Scientist: The target is the BRCT domain of DNA ligase from Chlorobium phaeovibrioides: LVNTNFEGLTVVFTGGLQRHDRSSAGELVVARGGIVVSTVSKKTGLVVAGKEAGSKLEKARKLGLRIITEDEFDALL

The starting nanobody, numbered sequentially along its chain, is: QVQLVESGGGLVQPGGSLRLSCAASGRTFGLSSFWAMAWFRQAPGQGLEAVATILRRGGRTYYADSVKGRFTISRDNSKNTLYLQMNSLRAEDTAVYYCAALWFDDDDEDYWGQGTLVTVSS

Predicted complex (target, then binder):
């Protein structure tokens, strides 16, 4: 395990990432104790919003979830 | 459309072993089409915990620290089946275990099974 920065977190990606493809970004989360899923729910721990994020971002806002940018995601690696 | 059905749960003594199975049906996609497959668990009064993940790319596996060395995730693509081998079981492993197939895409939904109960008790 690289570190535990995402341990216990369920992470959703929405929108386009500039420095990662989706698969590589998912591997970074899993290597750090998290898990990536496609569906935003009350149990989602973190939403990473890239460019042109869609309806998942709006759902995350409605649920009051933690939303971060790609730069902020990179700072947590 | 994919359906996931878990089996293999039950009552087991501490130190015992169980093997969970997750059979996928639906012929549009095989298990290797998903970005990842994973086992999650939820104990009474607790949140959902990711237990083990197997990625499509390279078949890499990841485990929660609480199960490392005791649990092994694997898949058999010819049977469209995901497995979780659970050894050296402890009371804290008692939970409902869920299988998930993860697309990792804005346009697709993940698929989840209905769960299988594992009880570890003397």
């Amino acid at each position: 395990l690289v570190n535990t920065n995402f341990e216990g977190l369920t992470v959703v990606f929405t929108g386009g990432l500039q420095r990662h493809d989706r698969s590589s970004a998912g591997e970074l989360v899993v290597a750090r104790g998290g898990i990536v899923v496609s569906t935003v729910s009350k149990k989602t721990g973190l939403v990473v919003a890239g460019k042109e994020a869609g309806s998942k971002l709006e759902k995350a806002r409605k649920l009051g979830l933690r939303i971060i940018t790609e730069d902020e995601f990179d700072a947590l690696l | 459309q994919v359906q996931l059905v878990e089996s293999g749960g039950g009552l087991v003594q501490p130190g015992g072993s169980l093997r969970l199975s997750c059979a996928a049906s639906g012929r549009t996609f095989g298990l290797s089409s998903f970005w990842a497959m994973a086992w999650f668990r939820q104990a009474p009064g607790q949140g959902l915990e990711a237990v083990a993940t197997i990625l499509r790319r390279g078949g890499r596996t990841y485990y929660a620290d609480s199960v490392k060395g005791r649990f092994t995730i694997s898949r058999d693509n010819s049977k469209n089946t995901l497995y979780l081998q659970m050894n050296s079981l402890r009371a804290e492993d008692t939970a409902v275990y869920y299988c998930a197939a993860l697309w990792f895409d804005d346009d697709d939904e993940d698929y989840w099974g209905q769960g299988t109960l594992v009880t570890v008790s003397s």

All structures and outcomes here are computed predictions, with no laboratory measurement behind them.

The first round changes the binder's tryptophan 35 to histidine. In CDR1, the tryptophan hydrogen-bonds to target Ser23 and lies against Gly26, Val30 and Val36. What happens?

Colleague: The variant scores below the starting design, which remains the current lead. No reliable binding pose emerges; the smaller, more polar ring may cover this patch poorly.

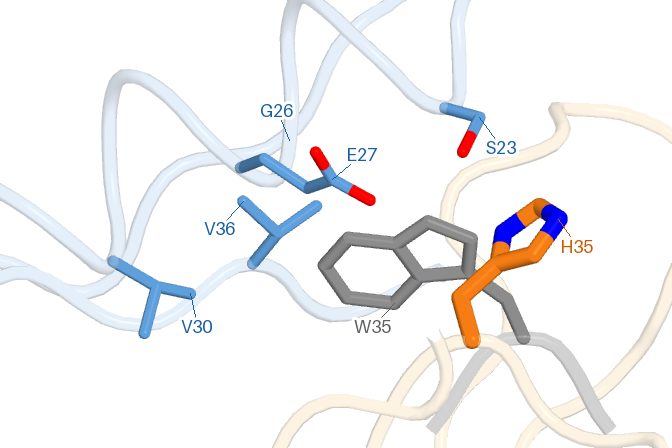
Tryptophan 35 to histidine, with the old side chain gray, the new one orange, and target residues including Ser23, Val30 and Val36 blue. These views use one predicted model apiece and draw its polar contacts as dashes; a bond that most other predictions lack is treated as absent in the text.

Scientist: What about aspartate 106 to glutamate, in CDR3? The aspartate forms salt bridges with target Arg22 and Lys56.

Colleague: The modelled interaction gets weaker, and the binder's placement is uncertain. Since the charge is unchanged, the extra length may misplace the carboxylate.

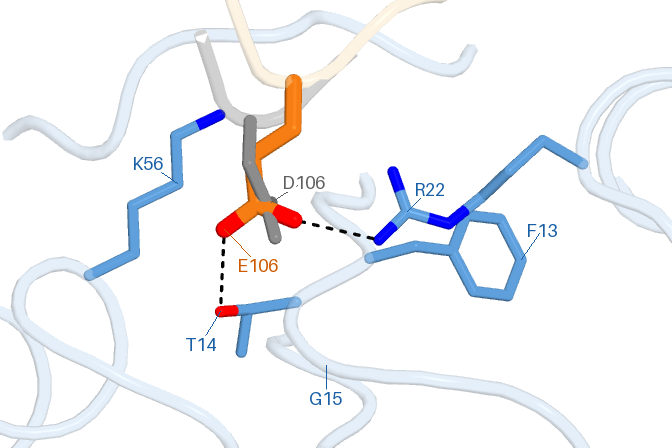
Aspartate 106 to glutamate, near target Arg22 and Lys56.

Scientist: Suppose those same positions change together, tryptophan 35 to tyrosine and aspartate 106 to tryptophan?

Colleague: That scores far above the start and becomes the current lead. Tyr35 covers the same patch, trading the hydrogen bond to target Ser23 for one to the Val36 backbone. Trp106 nestles against target Phe13, Leu17, Arg22 and Ala25. Binder Asp105 takes over the Arg22 salt bridge, while binder Arg60 loses its bridge to target Glu27. Burying more nonpolar surface probably helps, though this round cannot separate the mutations.

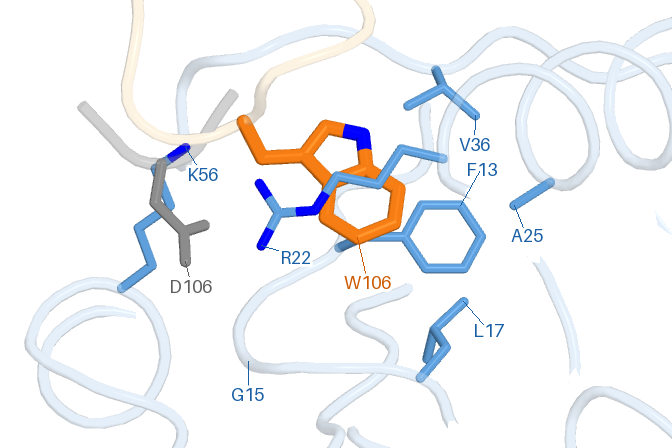
Aspartate 106 to tryptophan, with target Phe13, Leu17, Arg22 and Ala25.

Scientist: Next come arginine 56 to isoleucine in CDR2 and glutamate 109 to lysine in CDR3. The originals only graze target Ser23 and Ser38, respectively.

Colleague: The pair is predicted to be helpful, and both join the current lead. Ile56 makes no lasting contact and Lys109 just brushes target Ser38, so their contacts don't explain the gain.

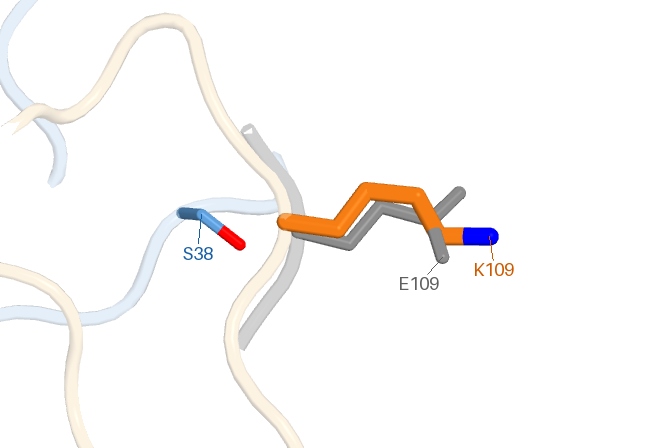
Glutamate 109 to lysine, beside target Ser38.

Scientist: And leucine 102 to isoleucine with aspartate 108 to asparagine, both in CDR3? The leucine rests on target Ile35; the aspartate hardly reaches Ser38.

Colleague: The modelled interaction gets much weaker, with no dependable pose. Branching nearer the backbone at 102 or losing the charge at 108 could be responsible.

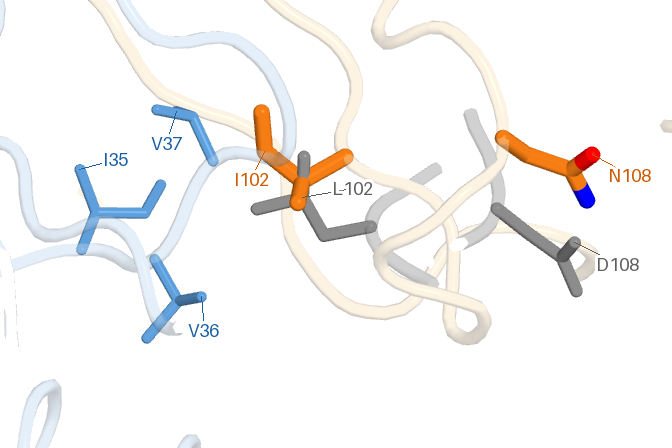
Leucine 102 to isoleucine and aspartate 108 to asparagine, with target Ile35, Val36 and Val37.

Scientist: How does tyrosine 35 to histidine fare? In the current lead, the tyrosine touches target Gly26 and Val36 and hydrogen-bonds to the Val36 backbone.

Colleague: It scores far below the current lead and cannot be placed with confidence. Histidine is probably too short to make that bond.

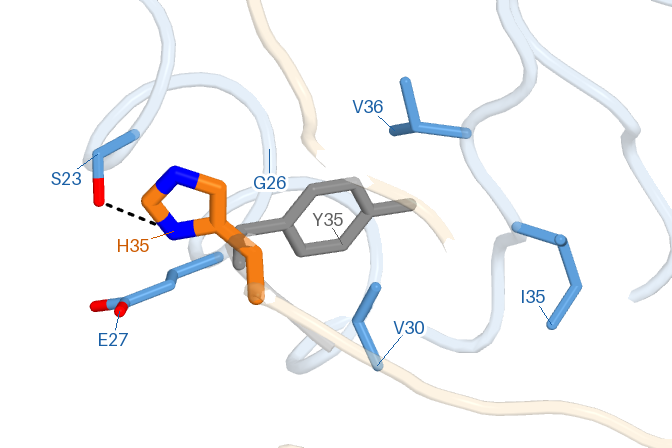
Tyrosine 35 to histidine, near target Gly26 and Val36.

Scientist: Now take tyrosine 35 to leucine with aspartate 110 to valine. That CDR3 aspartate sits against target Val37 and hydrogen-bonds to both the side chain and backbone of Ser38.

Colleague: Together they are predicted to be very harmful, leaving no clear pose. Neither new side chain can hydrogen-bond, so either loss might matter.

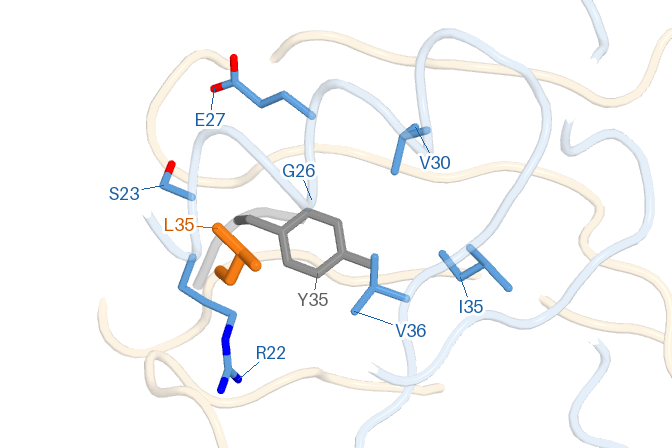
Tyrosine 35 to leucine, with target Gly26, Val30 and Val36.

Scientist: What of tyrosine 35 to proline, at that same contact with target Val36?

Colleague: The modelled interaction becomes far weaker, and no convincing complex forms. Proline lacks the aromatic ring and hydroxyl, and may also distort the binder's backbone.

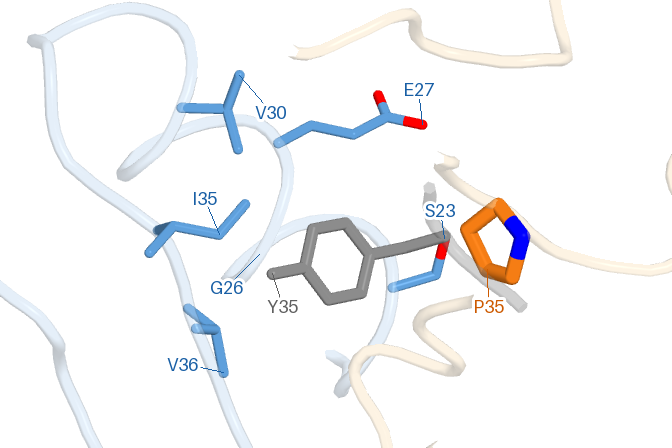
Tyrosine 35 to proline, near target Gly26 and Val36.

Scientist: This round pairs leucine 55 to valine with aspartate 110 to threonine. The CDR2 leucine leans on Glu27 and Val30 in a target helix, while the aspartate holds Ser38.

Colleague: The pair scores far below the current lead, without a trustworthy pose. Valine may fall short of the helix, and threonine may not reproduce the carboxylate's hydrogen bonds.

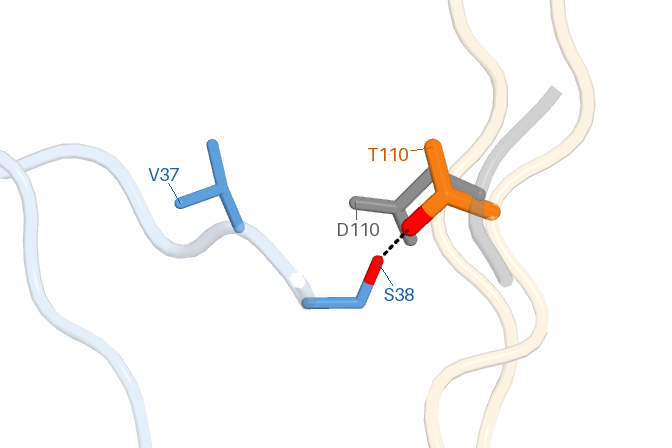
Aspartate 110 to threonine, beside target Val37 and Ser38.

Scientist: Then leucine 102 to tyrosine with tryptophan 106 to isoleucine? The leucine meets target Ile35. The tryptophan covers target Phe13, Leu17, Arg22 and Ala25 and hydrogen-bonds to the Gly15 backbone.

Colleague: That is predicted to be highly harmful, and the pose is unresolved. Tyrosine could crowd target Ile35, or isoleucine could leave the tryptophan's broad patch underfilled.

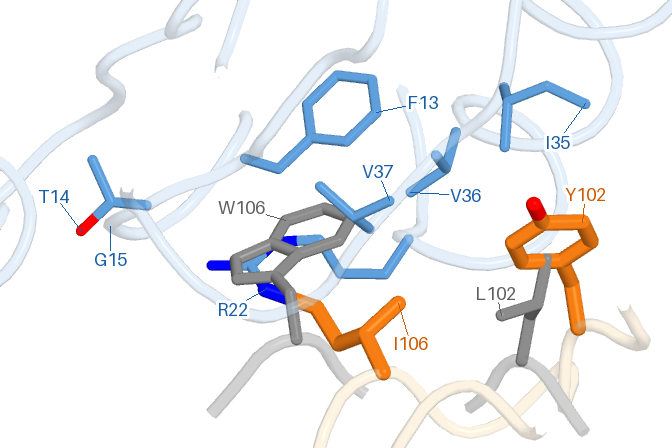
Tryptophan 106 to isoleucine and leucine 102 to tyrosine, with target Phe13, Arg22 and Ile35.

Scientist: How about arginine 57 to histidine with phenylalanine 104 to tyrosine? The CDR2 arginine pairs with target Glu27 and hydrogen-bonds to Ser23 and Ser24. The CDR3 phenylalanine contacts target Arg22 and Ser23.

Colleague: This scores below the current lead. Tyr104 keeps those contacts, but His57 only skims target Glu27, so losing arginine's polar bonds seems the likelier cause.

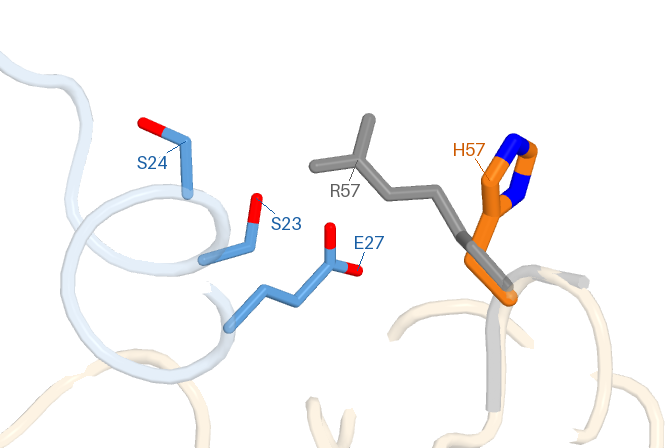
Arginine 57 to histidine, with target Ser23, Ser24 and Glu27.

Scientist: And tyrosine 35 to tryptophan, restoring the original residue beside target Gly26 and Val36?

Colleague: The modelled interaction gets much weaker, with no settled pose. This isolates a benefit of tyrosine in the current lead, plausibly its fit and its bond to the target backbone.

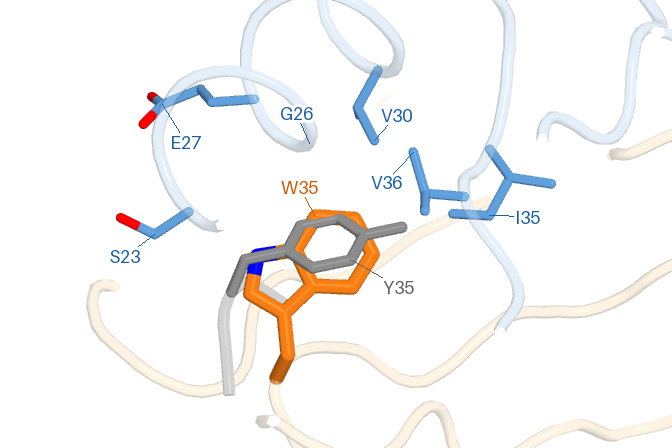
Tyrosine 35 to tryptophan, near target Ser23, Gly26 and Val36.

Scientist: What does leucine 102 to valine do alone, at the contact with target Ile35?

Colleague: It scores far below the current lead and yields no reliable placement. Leucine's particular reach and shape seem to matter, consistent with the paired rounds involving isoleucine and tyrosine.

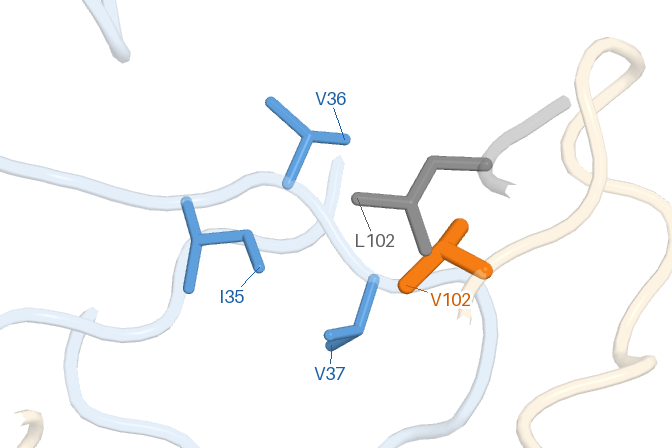
Leucine 102 to valine, beside target Ile35 and Val37.

Scientist: Consider lysine 109 to asparagine with aspartate 110 to serine. The lysine grazes target Ser38, the aspartate's hydrogen-bond partner.

Colleague: The combination is predicted to be very harmful. Asn109 stays marginal, while Ser110 retains only a bond to the Ser38 side chain. The binder shifts, picking up target Lys43 and Gly33 and bringing its Leu102 onto target Val37. Its Tyr35 leaves target Gly26, and its framework Phe40 and Ala50 leave target Ile35. Asp110 may therefore anchor the orientation.

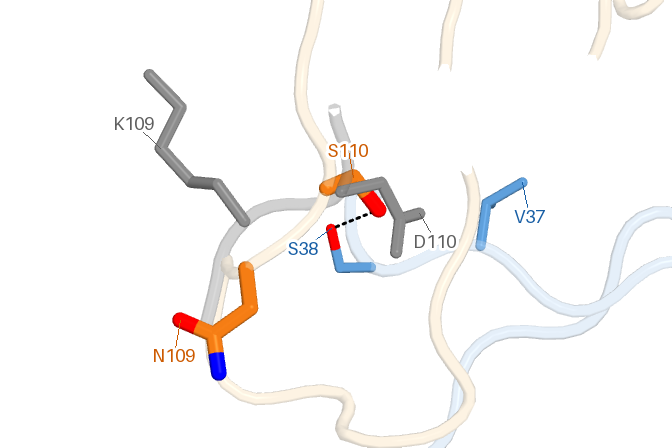
Aspartate 110 to serine and lysine 109 to asparagine, with target Val37 and Ser38.

Scientist: Next is tyrosine 35 to phenylalanine with aspartate 108 to serine. The tyrosine bonds to target Val36, and the aspartate scarcely meets Ser38.

Colleague: The modelled interaction weakens sharply, and the pose is uncertain. Phenylalanine keeps the ring, which points to the missing hydroxyl, although the mutation at 108 could contribute.

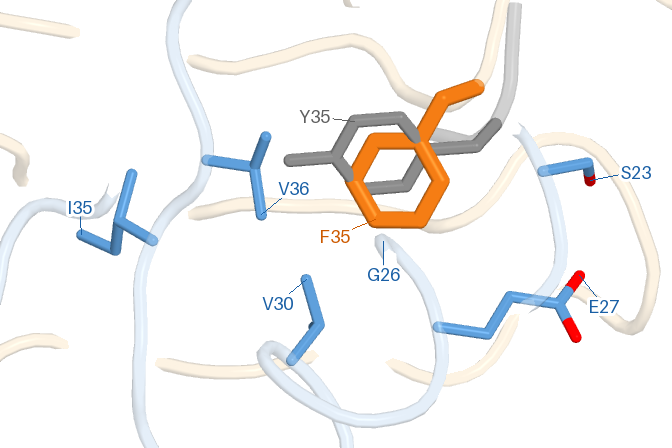
Tyrosine 35 to phenylalanine, near target Gly26 and Val36.

Scientist: And tyrosine 35 to arginine, facing that same target patch?

Colleague: It scores far below the current lead, with no credible pose. A flexible, charged side chain probably suits this largely nonpolar spot poorly.

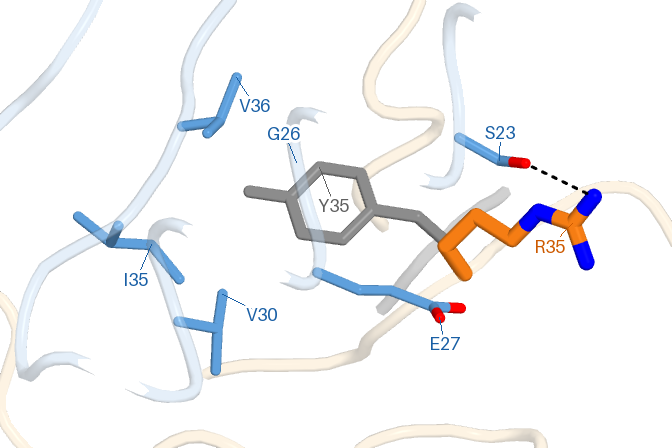
Tyrosine 35 to arginine, with target Gly26, Val30 and Val36.

Scientist: What happens with aspartate 105 to threonine? This CDR3 aspartate forms a salt bridge with target Arg22.

Colleague: The modelled interaction gets stronger, making this the current lead. Thr105 only brushes Arg22, but binder Trp103 now settles against target Phe13, Arg22 and Ala25. Binder Phe104 stops resting on target Arg22 and Ser23, and binder Trp106 leaves target Phe13. The loop apparently rearranges in a way that outweighs the lost salt bridge.

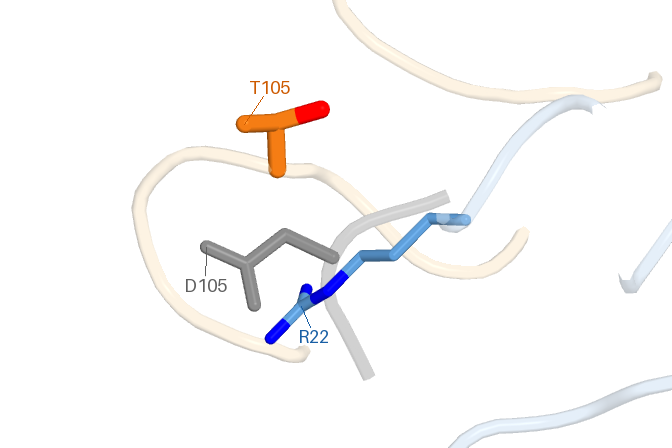
Aspartate 105 to threonine, beside target Arg22.

Scientist: How does arginine 57 to glycine do? The arginine now bonds to target Ser24 and pairs with Glu27.

Colleague: It is predicted to be strongly harmful, and no firm pose remains. Glycine has no side chain to make those bonds, supporting the idea that they matter.

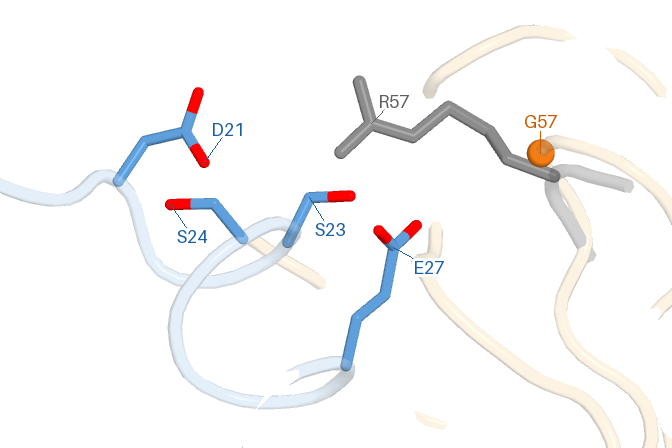
Arginine 57 to glycine, with target Ser24 and Glu27.

Scientist: And threonine 53 to methionine with leucine 55 to asparagine? Both CDR2 residues touch target Val30, and the leucine also meets Glu27.

Colleague: That scores far below the current lead, with its placement in doubt. Methionine may be too bulky, or asparagine too polar, for the surface around target Val30.

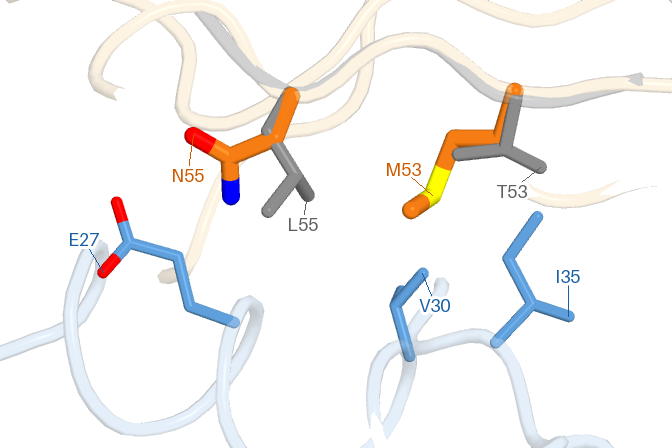
Threonine 53 to methionine and leucine 55 to asparagine, laid onto the earlier design's pose, with target Glu27, Val30 and Ile35.

Scientist: Which design comes out best overall?

Colleague: The one carrying Tyr35, Ile56, Thr105, Trp106 and Lys109. It scores far above the start and has a confidently predicted interface: QVQLVESGGGLVQPGGSLRLSCAASGRTFGLSSFYAMAWFRQAPGQGLEAVATILIRGGRTYYADSVKGRFTISRDNSKNTLYLQMNSLRAEDTAVYYCAALWFTWDDKDYWGQGTLVTVSS

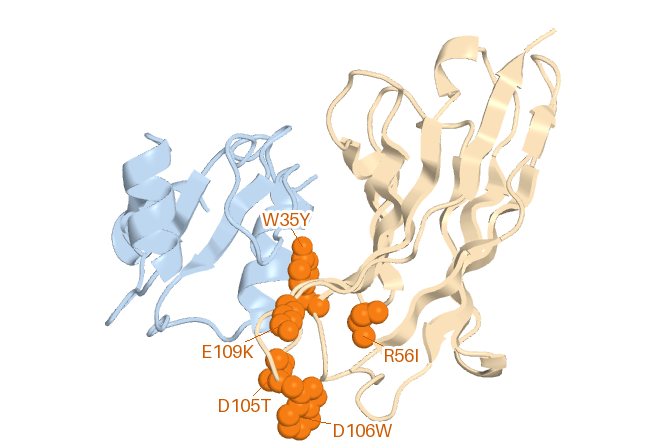
The final complex, with the target pale blue, the binder pale orange, and side chains that differ from the start as orange spheres.

Scientist: So what does this target want from a binder?

Colleague: The predictions favor close-fitting nonpolar contacts secured by hydrogen bonds and salt bridges. They prefer tyrosine at 35, covering the target helix and bonding to the Val36 backbone, and leucine at 102, joining framework Phe40 and Ala50 around target Ile35. Binder Thr53, Leu55 and Tyr62 surround target Val30. The favored polar anchors are arginine at 57, for target Ser24 and Glu27, and aspartate at 110, for target Ser38, though 110 only ever changes alongside another position.

In CDR3, the predictions favor a large aromatic side chain against target Phe13, Arg22 and Ala25. Trp103 fills that role in the final model, while binder Asp108 pairs with target Arg22 and Lys56. Position 105 needs no salt bridge of its own.

They argue against replacing Tyr35, even with another aromatic residue, reshaping Leu102, disturbing Thr53 and Leu55 together, or removing the charged side chains at 57 and 110.